The target is the BppU N-terminal domain-containing protein.

Target sequence: MFSVQDNNIAMIRGDSGIFKIDVTDVAGNAVALDDNDVLTFTLRRATRSPTIVLQKTITDGMLTIHPADTEKMEFGMYAYDVELKRINGFVDTIIPPHKFQLLEEVTY

Starting minibinder sequence: LKRRYRYRILRMSEEAIKELLKQFLAENADKGYDEDDEEAWQEFAKWILKNAAGKWEPAGPVQEYEAN

All structures and changes in binding described here were computed, not measured.

L49G was predicted to make the binder neither tighter nor looser than the starting design, which remained the parent. In the binder's second helix, L49 had rested against target K20, D60 and M62. Glycine kept no lasting contact, so that packing appeared dispensable.

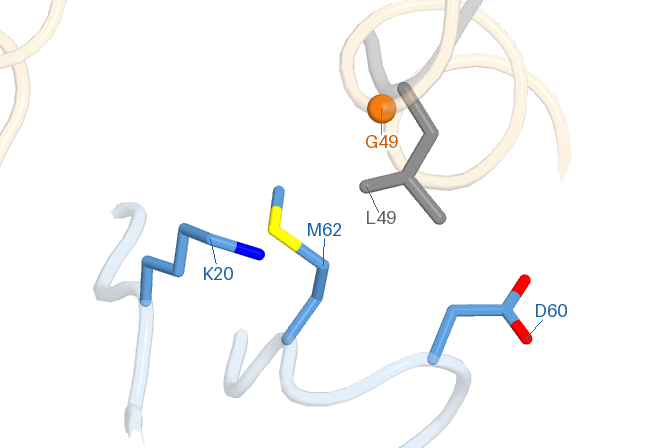
L49G is shown with target K20, D60 and M62, with the old side chain in gray, the new residue in orange and target residues in blue. Throughout, dashed lines are the polar contacts of just the one model drawn; some don't hold up in repeat predictions, and the text doesn't count them.

L10R was expected to improve binding to the target. In the binder's first strand, both leucine and arginine packed against target K20 and shared a backbone hydrogen bond with it. Arginine added a salt bridge to target D22, which may have outweighed the repulsion from K20. This variant became the parent.

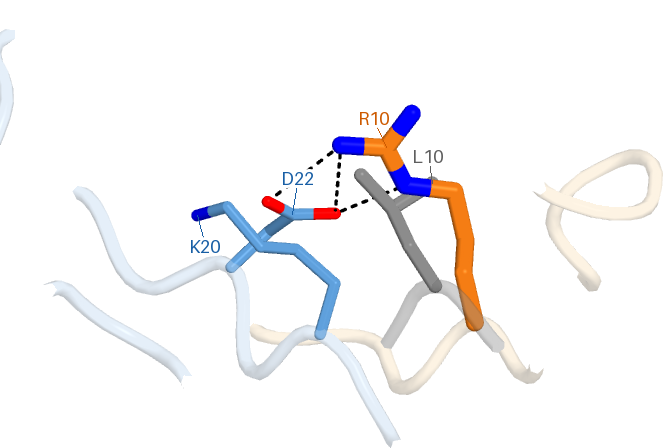
L10R is shown with target K20 and D22.

The binder bearing L49M was predicted to stick to the target less well than the parent. Methionine still touched target D60 and M62 but not K20, and binder E38 lost its salt bridge to target K56. Since glycine had been tolerated, the cost may have come from accommodating a longer side chain rather than from losing leucine's packing.

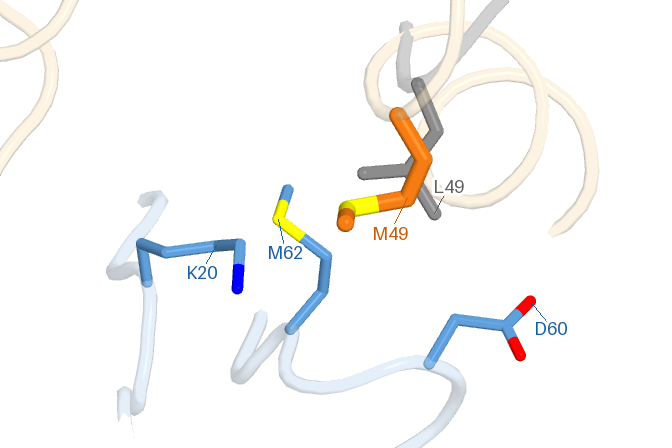
L49M is shown with target K20, D60 and M62.

With Q42L, the modelled association seemed to deteriorate. Q42, in the binder's second helix, had only grazed target T59, and leucine found no steady partner. Nearby, binder E38 and W41 lost contacts with target K56 and S16, respectively, suggesting an indirect effect on how the helix sat.

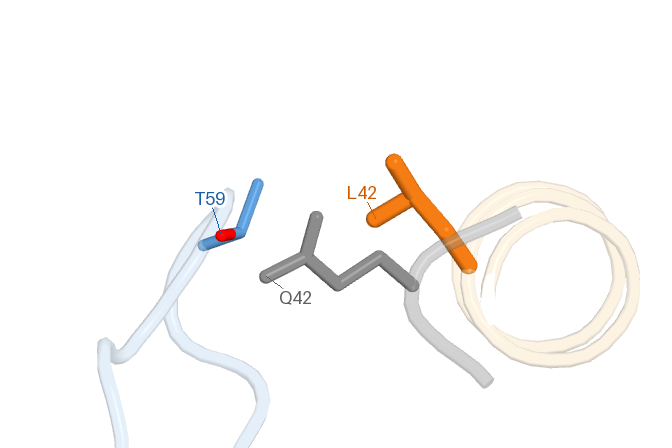
Q42L is shown with target T59.

Predicted binding placed R11I above the parent. In the binder's first strand, arginine had hydrogen-bonded to the backbone of target F2 and lain against F2, S3, V4 and F19. Isoleucine touched only F2 and V4, but a nonpolar, strand-favoring residue plausibly suited this hydrophobic patch better than a charged one. The change was carried forward with L10R.

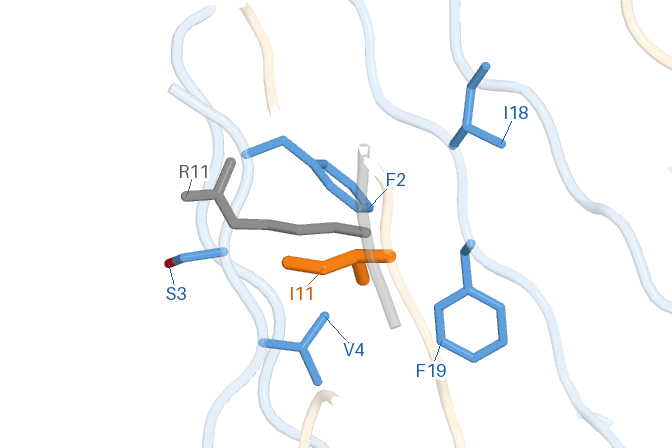
R11I is shown with target F2, S3, V4, I18 and F19.

In the D36L variant, the computed bond with the target was weaker than in the parent. Binder loop residue D36 had brushed target H66 and A68, whereas leucine held no contact. Several first-strand contacts also rearranged, but none clearly explained the result.

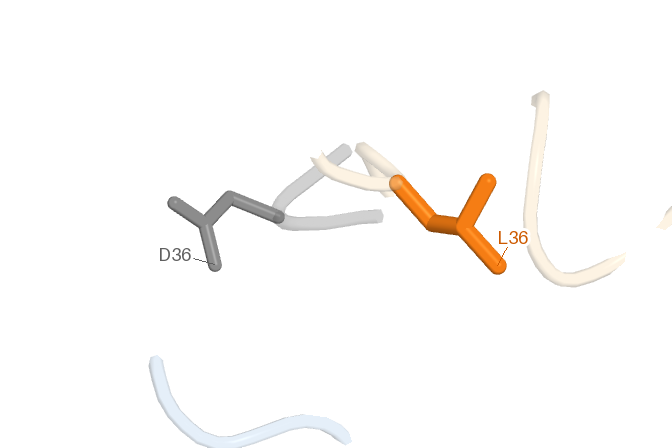
D36L is shown with the parent laid onto the variant's pose.

W56E was predicted to make the binder much looser than the parent. The binder's loop tryptophan had covered target I18, K20 and M62, while glutamate reached only K20. Binder R8 also lost its salt bridge to target D22. Placing a charge beside the target's nonpolar I18 and M62 may have been costly.

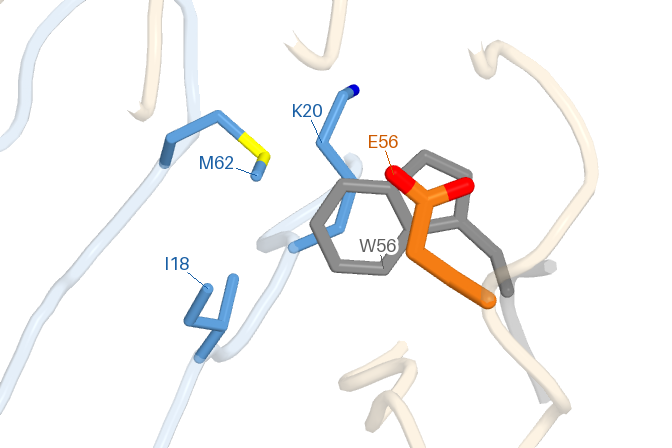
W56E is shown with target I18, K20 and M62.

R8L/R10E/A67W was predicted to compromise binding severely. In the parent, first-strand residues R8 and R10 both formed salt bridges to target D22, and loop residue A67 skimmed target R86 and D92. The variant could not be placed reliably on the target, so its contacts were unknown. Removing both arginines and putting an acid near D22 was a plausible cause, though no single change could be blamed.

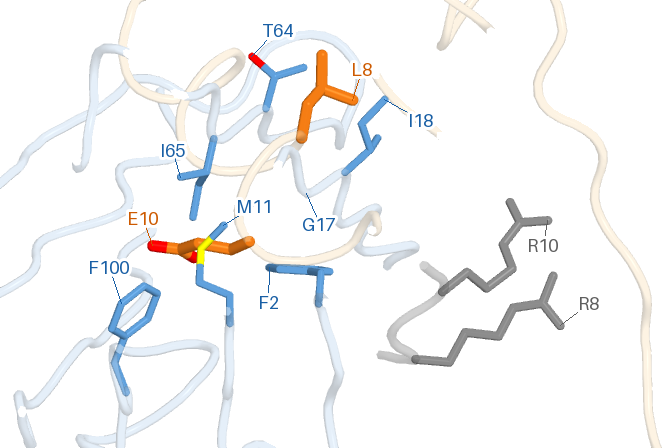
R8L and R10E are shown with the variant laid onto the parent's pose, among target residues including F2, G17, I18 and T64.

The binder bearing E38R was expected to hold the target less well than the parent. In the binder's second helix, E38 had formed a salt bridge to target K56 and a hydrogen bond to H66, while lying near the like-charged D69. Arginine stayed in touch with H66 and paired with D69, but now faced K56's positive charge. Pairing with the lysine appeared to be the better arrangement.

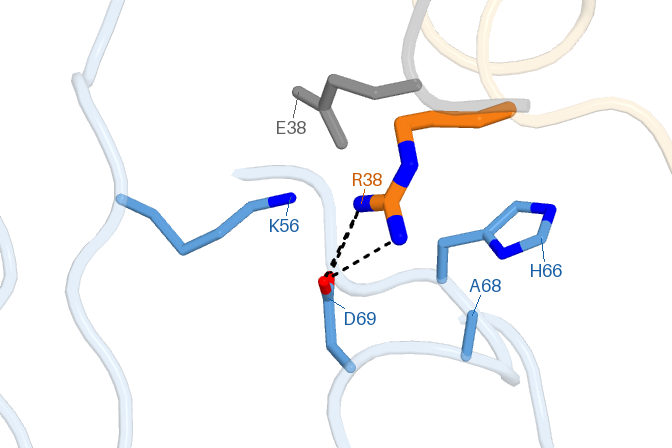
E38R is shown with target K56, H66, A68 and D69.

With A59I, the predicted association deteriorated sharply. The binder's small loop alanine had nestled against target V4, a contact isoleucine did not maintain. Binder M12 and I17 also lost packing against target I18 and S16, respectively, suggesting that the extra bulk did not fit.

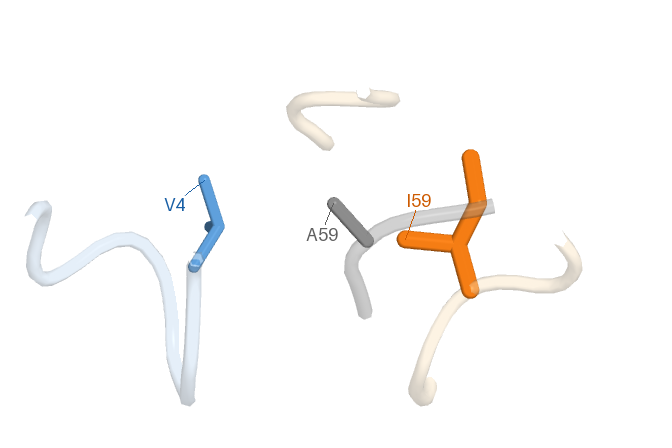
A59I is shown with target V4.

F44Y ranked below the parent in predicted binding. F44, in the binder's second helix, had only lightly touched target I18, and tyrosine packed against it more fully. That did not account for the decline, but the added hydroxyl may have been poorly suited to nonpolar surroundings.

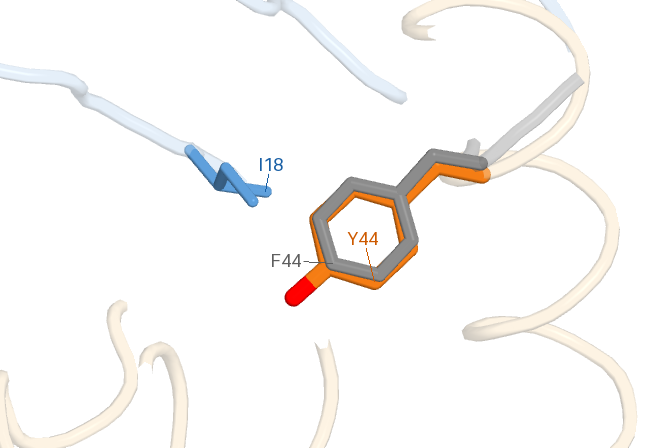
F44Y is shown with target I18.

In the D37E variant, modelled binding was about as strong as in the parent, which was retained. Either acid in this binder loop made only glancing contact with target H66, so the extra length seemed to matter little.

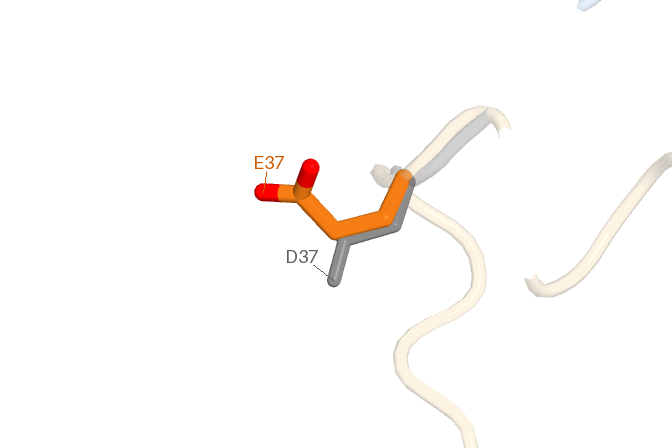
D37E is shown with no target residue near enough to draw.

F44V was predicted to make the binder far looser than the parent. Valine gave up even the light contact with target I18. Being smaller and less suited to a helix, it may also have weakened the binder's own packing. Together with F44Y, this suggested a preference for a large, wholly nonpolar side chain.

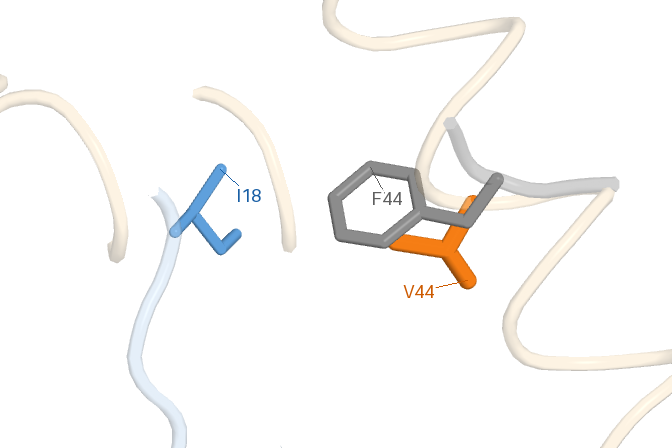
F44V is shown with target I18.

Q63L was expected to impair binding greatly. In the binder's second strand, glutamine had hydrogen-bonded to target N7, whereas leucine merely grazed target N7 and H98. Binder Y7 lost its hydrogen bond to N7 too, perhaps leaving that polar residue without suitable partners.

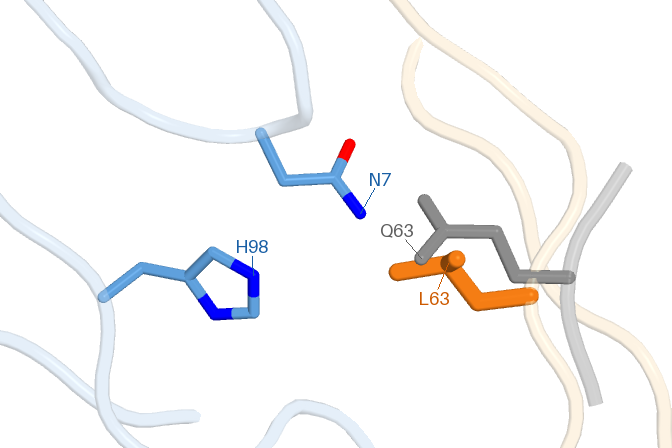
Q63L is shown with target N7 and H98.

The binder bearing Y7I/E38D/W56L was predicted to stick far better than the parent, and replaced it. In the binder's first strand, I7 kept tyrosine's packing against target V23, I94 and I95, but lost the I21 contact and the hydrogen bond to N7. Binder D38 preserved the links to target K56 and H66. Binder L56 touched only target K20, as glutamate had, so losing tryptophan's other contacts was not in itself prohibitive. Isoleucine may have suited the strand and its hydrophobic neighbors, but no variant isolated any of these changes.

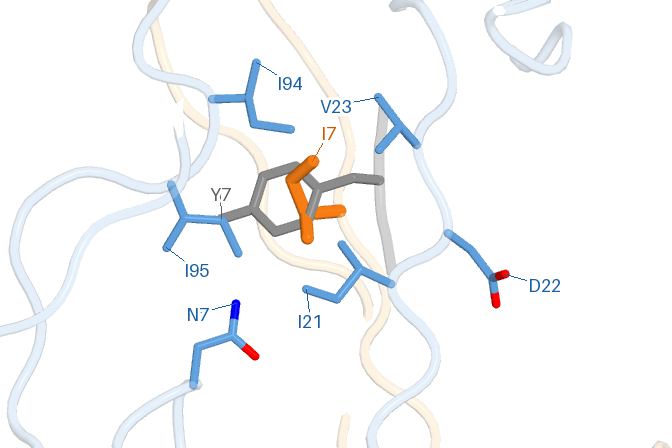
Y7I is shown with target N7, I21, D22, V23, I94 and I95.

With R8P, the computed association seemed to weaken, and the parent was kept. Proline in the binder's first strand retained packing and a backbone hydrogen bond with target D22, but lost the salt bridge. That loss, along with proline's rigid ring and missing backbone NH, probably made the strands pair less favorably.

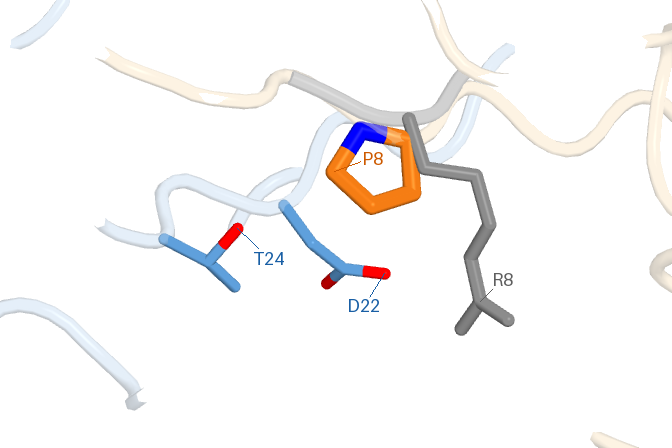
R8P is shown with target D22 and T24.

The best design overall carried Y7I/L10R/R11I/E38D/W56L. It had a confidently modelled interface and was predicted to bind far better than the starting design.

Final sequence: LKRRYRIRIRIMSEEAIKELLKQFLAENADKGYDEDDDEAWQEFAKWILKNAAGKLEPAGPVQEYEAN

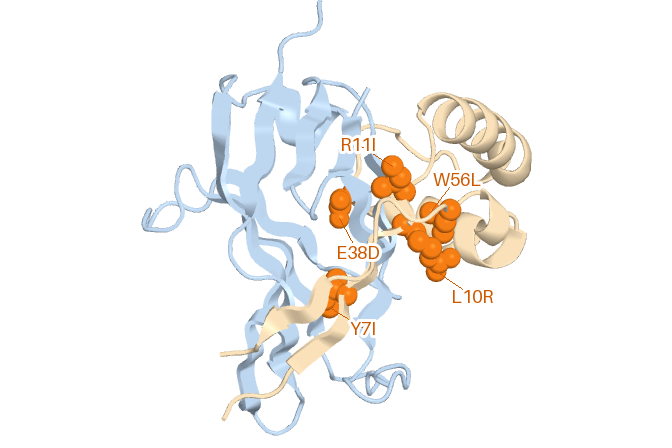
The final complex is shown with the target in pale blue, the binder in pale orange and the side chains that differ from the start as orange spheres.

Against this target, the predictions favored a binder whose first strand paired through its backbone at positions 6, 8 and 10 with target T24, D22 and K20. Along that strand, they favored arginines at 8 and 10 to meet target D22, and isoleucine at 11 beside target F2. Binder Y5, I7 and I9 supplied further packing against target F19, V23, I94 and I95.

Beyond the strand, the preferred binder had an acid at 38 facing target K56, phenylalanine at 44 near target I18, a small residue at 59 by target V4, and polar glutamine at 63. Binder W41, never varied, lay against target S16, T64 and H66. Position 56 held a hydrophobic residue, although leucine was tested only in combination. The predictions argued against an acid at binder position 56, a positive charge at 38, proline at 8, or removing both arginines that met target D22. They also disfavored extra bulk at 59, tyrosine or valine at 44, methionine at 49, and leucine in place of the polar residues at 36, 42 and 63.